Editing a minibinder against a Shewanella Imm26 family immunity protein

The starting design is a 63-residue minibinder that sets its first helix and fourth strand against the target, an Imm26 family immunity protein from Shewanella, or possibly one domain of it. All complexes here are modeled, so structures and binding outcomes are predictions, not measurements.

Target sequence: MSKLLNLIEGDIYSIPLFLSTEPDNKSFSRYKFGKEGEKFVFCRVISDLKGSGELIEVFNCISNFDVDIFKVISSPLVFPALAITGDGIYKKRWRRVGGKEDYVYDKVRDSNFNNINLFENNEPVKIWRASHLEQRIIDALASNK

Starting binder: MIIPVLTDDEKDIIKQAKKLGAAIVEKEEKEKYIEFIAKTKDGDTYLFIDPKEGGGITLYKLN

Co-folded model of the target and the binder:
């Protein structure tokens, strides 16, 4: 058993908009998503290097758990692609809802990750855990830009 | 089956350092956060700031 994920480029995960106050070390493997009123956004795994896809893009597409993948990938991004630790995926808080088998993936066309320079302008890089990224997404959606 | 001895936070830091081509060379616990220093074979030095109460990891490139 390994806590390190082998994330696949192009895989799409649900991100719940109702769990941001839950601690990151809590496992959700027994949670049954899809209850009435539960809302999600969705992210796509992007790898700028080999290994796990720790960089993601978050789509501005709010939906129930049973989502149309084409609608997700056709939506604009909430903000530029960002790095995650992977804890949400490992803890089953973020569930895989699709991947390259569900749509025609073209990394150049379908990702804004190309040309990201992580250290431009001497700014530090933030690597997000699940609960805080969920809250950042909620805040960004509330600003409605 | 392999049972890791590392905490989830330490695994996150090690994974991110490997993505940079770096290995952790120092760990220092502070009151509210843990500092990790990682170095590459080419002499780059990175500082990870990991808050104890959770949240995002902040990564600085020191050189």
């Amino acid at each position: 058993m390994s806590k390190l994920l082998n994330l696949i480029e192009g895989d799409i995960y649900s991100i719940p908009l109702f769990l941001s106050t839950e601690p990151d070390n809590k496992s959700f493997s027994r949670y049954k998503f899809g209850k009435e009123g539960e809302k999600f956004v969705f992210c796509r795994v992007i790898s700028d290097l080999k290994g796990s896809g720790e960089l993601i893009e978050v789509f501005n597409c709010i939906s129930n758990f049973d989502v149309d993948i084409f609608k997700v990938i056709s939506s604009p991004l909430v903000f530029p692609a960002l790095a995650i630790t992977g804890d949400g995926i490992y803890k089953k808080r973020w569930r895989r809802v699709g991947g390259k088998e569900d749509y025609v993936y073209d990394k150049v066309r379908d990702s804004n990750f190309n040309n990201i320079n992580l250290f431009e302008n001497n700014e530090p890089v933030k690597i997000w855990r699940a609960s805080h990224l969920e809250q950042r997404i909620i805040d960004a959606l509330a600003s409605n830009k | 089956m392999i049972i890791p001895v590392l905490t989830d936070d330490e695994k996150d830091i090690i994974k991110q350092a490997k993505k940079l081509g770096a290995a952790i060379v120092e760990k220092e616990e502070k009151e509210k956060y843990i500092e990790f220093i990682a170095k590459t074979k080419d002499g780059d030095t990175y500082l990870f700031i990991d808050p104890k109460e959770g949240g995002g990891i902040t990564l600085y490139k020191l050189n």

The binder's fourth strand pairs with the target's edge, with backbone hydrogen bonds from Ile57 to target Ile127 and from Leu59 to target Val125. Binder Tyr46, Leu59 and Lys61 gather around target Phe119, while binder Asp9, Asp12 and Asp50 form salt bridges with target Arg129. Each step edits the incumbent, the best design so far.

Step 1 combines Y46R, G55P and L59W. Binder Tyr46 and Leu59 rest on target Phe119, Leu59 also meets Val125 and Ile127, and the Gly55 backbone hydrogen-bonds to target Arg129 and His132. Relative to the incumbent, the edits make a poorer predicted binder. No reliable pose emerges. Added charge or bulk may disturb the hydrophobic patch, or proline may distort the loop.

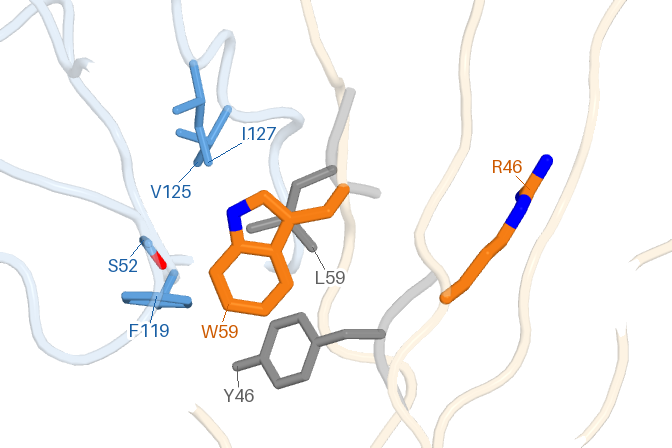
L59W and Y46R near target Phe119, Val125 and Ile127, with old side chains gray, new ones orange and target residues blue. Each close-up shows one of several predicted models, with close polar atoms joined by dashes; the text counts only contacts that most of the models share.

Step 2 makes L20Y in the first helix, where leucine has no lasting target contact. With this edit, predicted affinity rises sharply. Tyr20 hydrogen-bonds to target Ser52 and the backbones of Leu49 and Ser52, and packs against Lys50, Gly51 and Phe119, though binder Lys19 loses its salt bridge to target Asp48. The ring probably fills unused space while its hydroxyl anchors the helix. L20Y is carried forward.

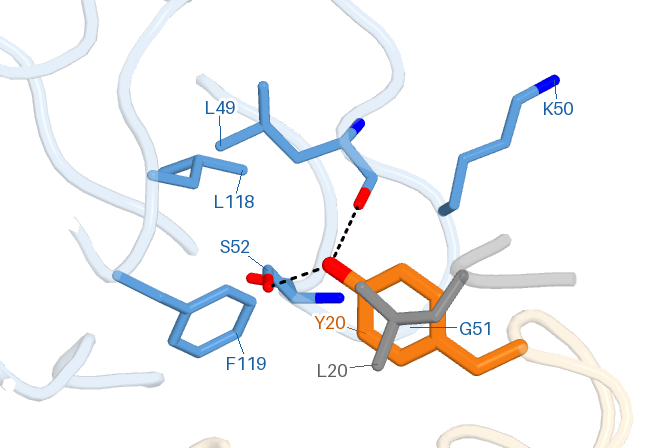
L20Y beside target Leu49, Lys50, Gly51, Ser52 and Phe119.

Step 3 tries D12E, Q16E and Y46V. Binder Asp12 pairs with target Arg129 but lies near the like-charged Asp87, Gln16 packs and hydrogen-bonds at target Gly51, and Tyr46 leans on target Phe119. The variant is predicted to underperform the incumbent badly, and it has no dependable pose. Extra negative charge near an acidic target residue, or less cover for Phe119, could be responsible.

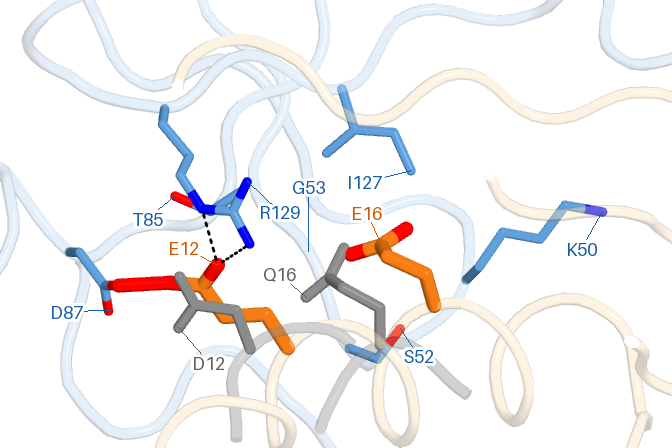
Q16E and D12E near target Ser52, Thr85, Asp87 and Arg129.

Step 4 brings I13F, D50T and G55R. Binder Ile13 grazes target Arg129, Asp50 forms a salt bridge with it, and Gly55 brushes target His132. Together the edits make a far poorer predicted binder. The model cannot place it with confidence. Removing an acid and adding an arginine plausibly makes the surroundings of target Arg129 too positive.

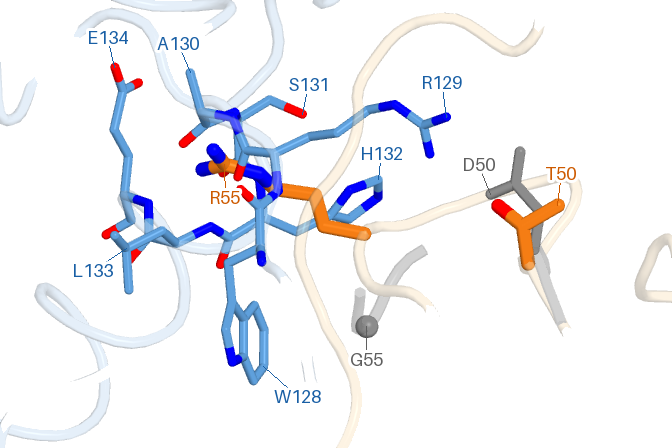
G55R and D50T, laid onto the earlier design's pose, near target Trp128, Arg129 and His132.

Step 5 is D9N alone. Binder Asp9 packs against target Arg129 and forms a salt bridge with it. Modeled affinity falls steeply. Asn9 scarcely reaches the arginine, and binder Asp8, Gln16 and Tyr20 each lose some of their hold. In this version of the helix, the charge pair seems to help keep the neighboring contacts seated.

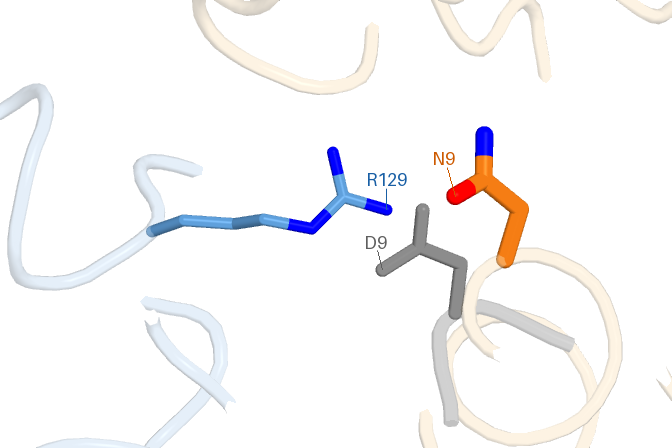
D9N beside target Arg129.

Step 6 makes L59Y. Binder Leu59 sits against target Ser52, Phe119 and Ile127, its backbone paired with Val125. The tyrosine variant is expected to trail the incumbent by a wide margin, and no credible pose forms. The space appears sized for leucine, too tight for an aromatic ring, which would also fit the earlier tryptophan variant.

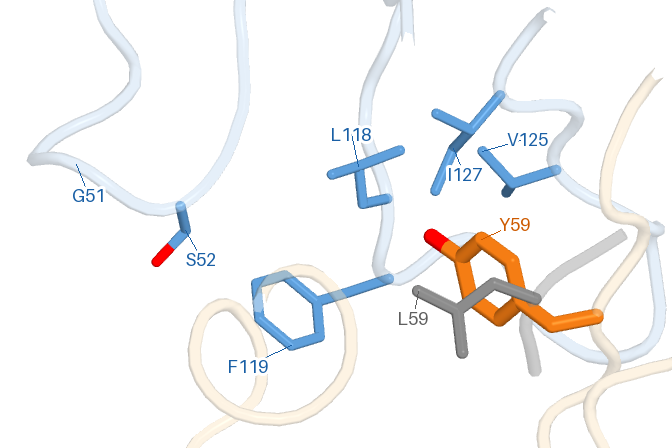
L59Y among target Ser52, Phe119, Val125 and Ile127.

Step 7 joins D12R, K19R and K61P. Binder Asp12 lies between target Arg129 and Asp87, Lys19 touches target Lys50 and Gly51 and pairs with Glu54, and Lys61 rests on target Phe119. The result is a much poorer predicted binder, with no trustworthy pose. Arg12 may repel target Arg129, and proline may disrupt the binder's strand, but the effects cannot be separated.

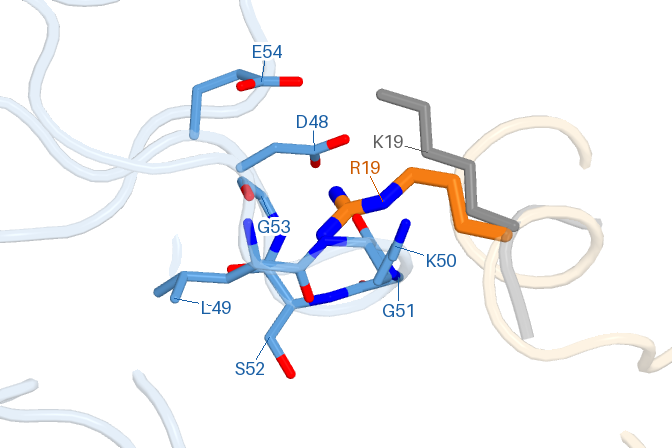
K19R, laid onto the earlier design's pose, near target Lys50, Gly51 and Glu54.

Step 8 is D8S, at a helix residue that packs against target Asn25. Computed affinity drops sharply. Ser8 keeps no regular contact, and binder Gln16, Lys19 and Tyr20 lose contacts along target Leu49 to Gly51, although others appear at target Thr85, Val125 and Lys126. Asp8 may help position the helix, but its modest contact does not fully explain so large a loss.

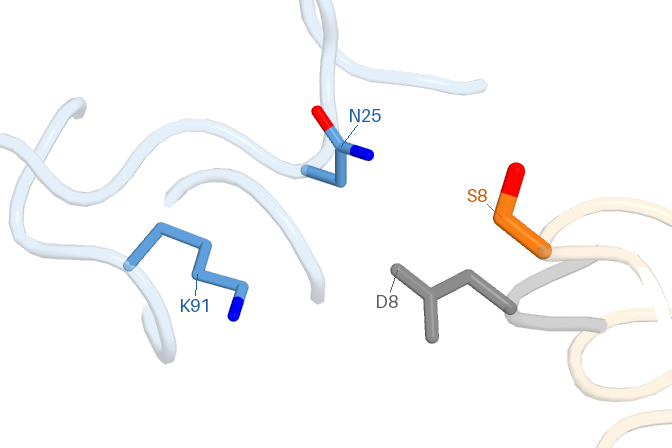
D8S near target Asn25 and Lys91.

Step 9 applies Y20A, I57H and L59P. Binder Tyr20 grips target Leu49 to Ser52, while Ile57 and Leu59 pair with the target strand and pack on Arg129 and Phe119, respectively. This variant is predicted to fall far short of the incumbent. Its placement is uncertain. Alanine removes the helix anchor and proline lacks the backbone NH used in strand pairing, so both footholds probably suffer.

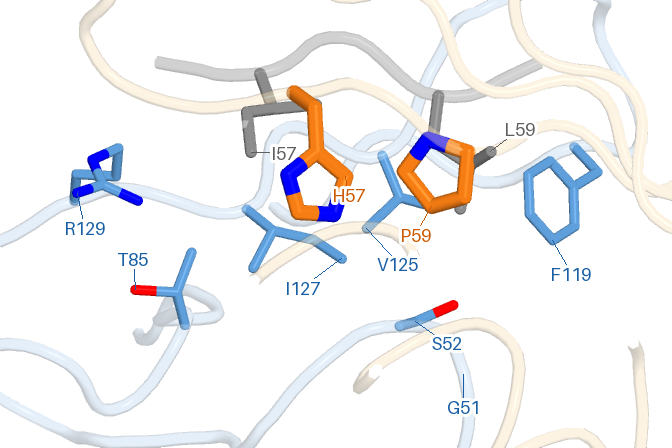
L59P and I57H near target Phe119, Val125, Ile127 and Arg129.

Step 10 tries I13M, Y20N and D50S. Binder Ile13 skims target Arg129, Asp50 pairs with its charge, and Tyr20 reaches target Ser52 and Phe119. The edits yield a far weaker predicted binder that settles into no clear pose. Asparagine can hydrogen-bond but likely lacks tyrosine's reach and surface, and serine cannot replace the salt bridge.

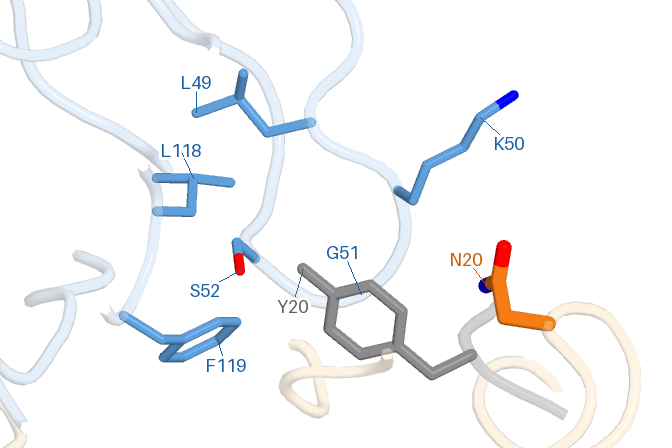
Y20N, laid onto the earlier design's pose, near target Leu49, Ser52 and Phe119.

Step 11 combines D9G, D50Q and G55P. Both binder aspartates form salt bridges with target Arg129, and Gly55 lightly touches target His132. Predicted affinity falls a long way, and the pose is again unresolved. Stripping these acids from the arginine is a plausible cause, though glycine may also loosen the helix and proline strain the loop.

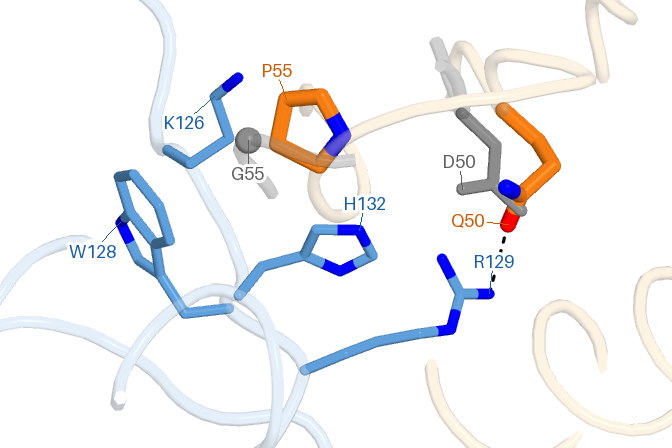
G55P and D50Q near target Trp128, Arg129 and His132.

Step 12 makes Q16V. Binder Gln16 packs on target Gly51 and hydrogen-bonds to its backbone. In the model, the variant underperforms the incumbent. Val16 packs against target Thr85 and Ile127 instead, the pose shifts, and binder Asp9 loses its salt bridge to target Arg129. A long side chain able to donate hydrogen bonds seems to suit this spot better.

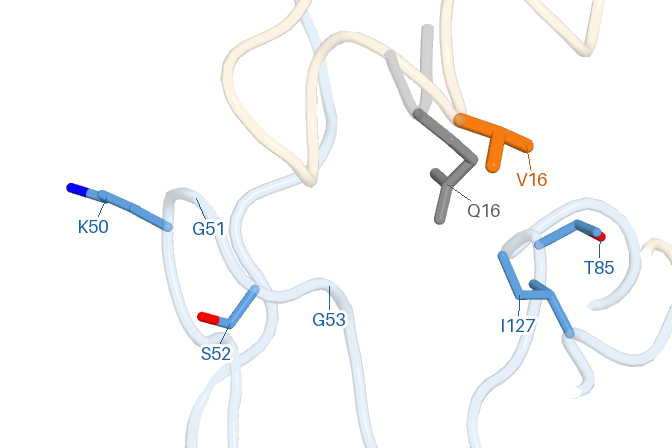
Q16V near target Gly51, Thr85 and Ile127.

Step 13 brings I3L, D9N and Q16R. Binder Ile3 has no persistent target contact, Asp9 pairs with target Arg129, and Gln16 meets target Gly51. Relative to the incumbent, these make a better predicted binder. Leu3 stays off the target, Asn9 hydrogen-bonds to Arg129, and Arg16 packs on target Gly51 and Thr85, hydrogen-bonding to the Thr85 backbone. D9N was costly alone, so its effect depends on context. Arg16 may compensate by bracing the helix, though it is not tested separately. All three edits are kept.

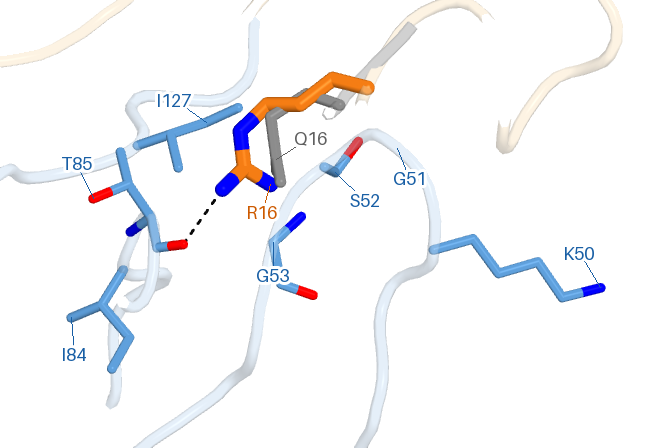
Q16R near target Gly51, Gly53 and Thr85.

Step 14 applies D12E, G56P and K61L. Binder Asp12 now only grazes target Thr85 and Arg129, Gly56 skims target Lys126 to Trp128, and Lys61 lies on target Phe119. Predicted affinity rises. Glu12 packs on Thr85, Pro56 on Lys126 and Trp128, and Leu61 on Phe119, while binder Thr58 gains packing and a hydrogen bond with Lys126. Proline may stiffen the loop as it adds surface, and leucine is a natural partner for an aromatic ring. Credit is shared, and D12E also appeared in a losing combination. All three are carried forward.

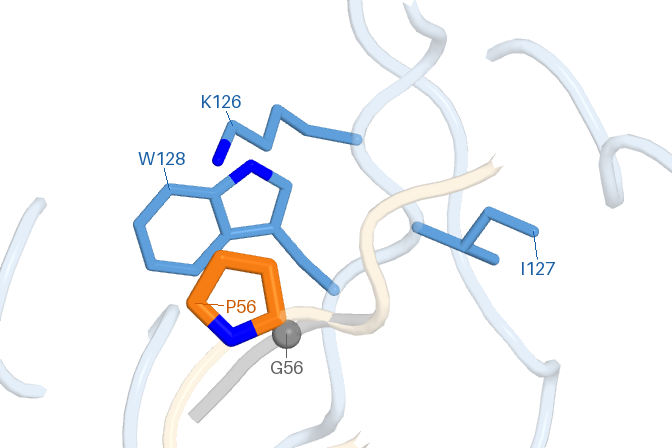
G56P beside target Lys126, Ile127 and Trp128.

Step 15 is I14V, at a helix position with no regular target contact. The variant is predicted to roughly match the incumbent. Val14 also stays clear of the target, and a few contacts elsewhere come and go. Trimming a side chain outside the interface apparently matters little, and the incumbent keeps Ile14.

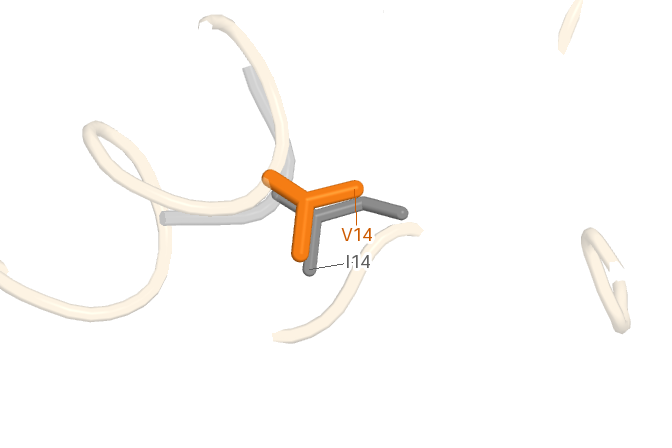
I14V, with no target residue close enough to be drawn.

Step 16 tries D8E, E53D and G55S. Binder Asp8 brushes target Asn25 and Lys91, Glu53 brushes target His132, and the Gly55 backbone hydrogen-bonds to target Arg129 and His132. The edits make a far poorer predicted binder. It adopts a different pose, with Glu8 and Asp53 off the target and Ser55 just reaching target Lys50. The loop may need a backbone shape that glycine permits, though no step changes Gly55 alone.

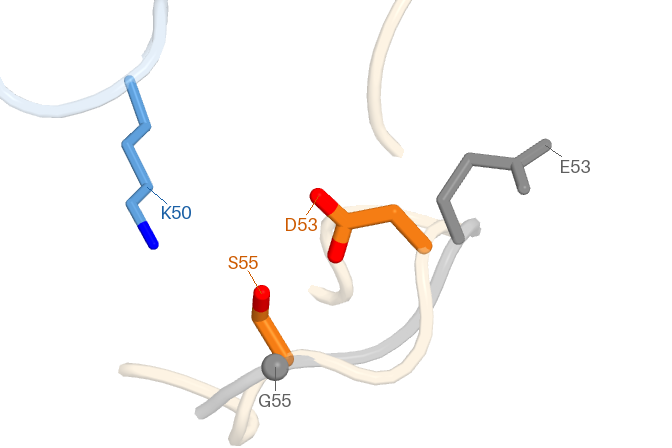
G55S and E53D near target Lys50, with the old binder laid onto the new pose.

Step 17 combines N9F, D50N and L61I. Binder Asn9 hydrogen-bonds to target Arg129, Asp50 forms a salt bridge with it, and Leu61 packs on target Phe119. Modeled affinity falls heavily. Phe9 finds no stable contact, Asn50 keeps only a hydrogen bond to Arg129, and Ile61 hardly meets Phe119. Binder Tyr46 and Leu59 also come away from Phe119, suggesting that the polar and hydrophobic anchors weaken together.

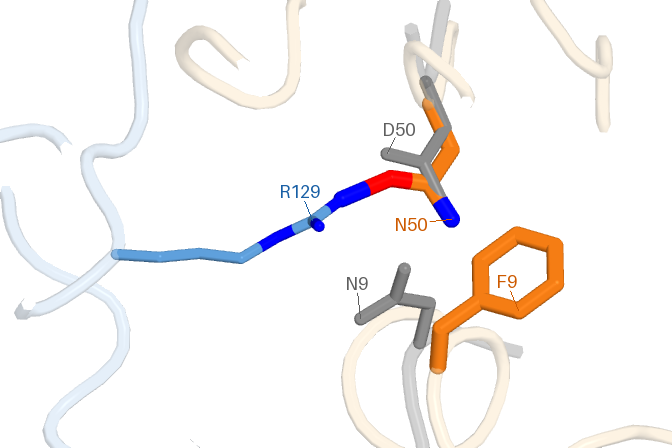
D50N and N9F beside target Arg129.

The best design overall is the incumbent from step 14, carrying I3L, D9N, D12E, Q16R, L20Y, G56P and K61L. It is predicted to bind far better than the start, with a confidently modeled interface.

Final binder: MILPVLTDNEKEIIKRAKKYGAAIVEKEEKEKYIEFIAKTKDGDTYLFIDPKEGGPITLYLLN

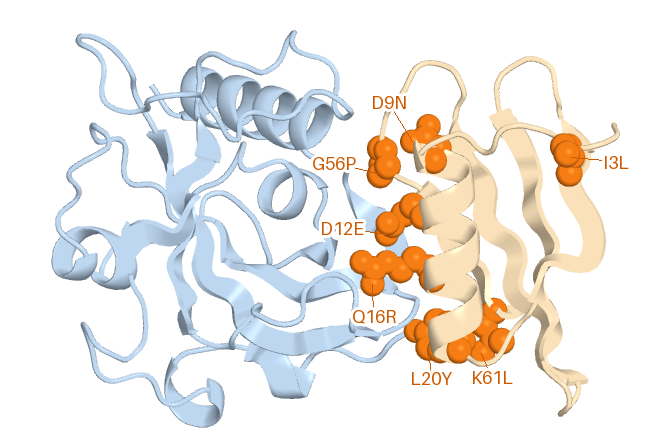
The whole final complex, with the target pale blue, the binder pale orange and side chains that differ from the start as orange spheres.

The predictions favor a binder that pairs its strand with target Val125 and Ile127 through Ile57 and Leu59, and surrounds target Phe119 with Tyr46, Leu59 and Leu61. On the helix, the clearest gain is tyrosine at position 20, which both packs and hydrogen-bonds along target Leu49 to Ser52. Position 16 suits a long hydrogen-bond donor. In the final model, binder Arg16 reaches the backbones of target Lys50 and Thr85 and forms a salt bridge with Glu54.

Around target Arg129, the predictions favor an acid at binder position 50 and a polar partner at 9, with asparagine succeeding only alongside other edits. They also favor keeping Asp8, and a loop with Gly55 followed by Pro56 against target Trp128. They disfavor aromatic rings at 59, serine at 8 and valine at 16. On the weaker evidence of combined edits, they also argue against proline in the pairing strand, small residues at 20, replacing Gly55, and positive charge near target Arg129.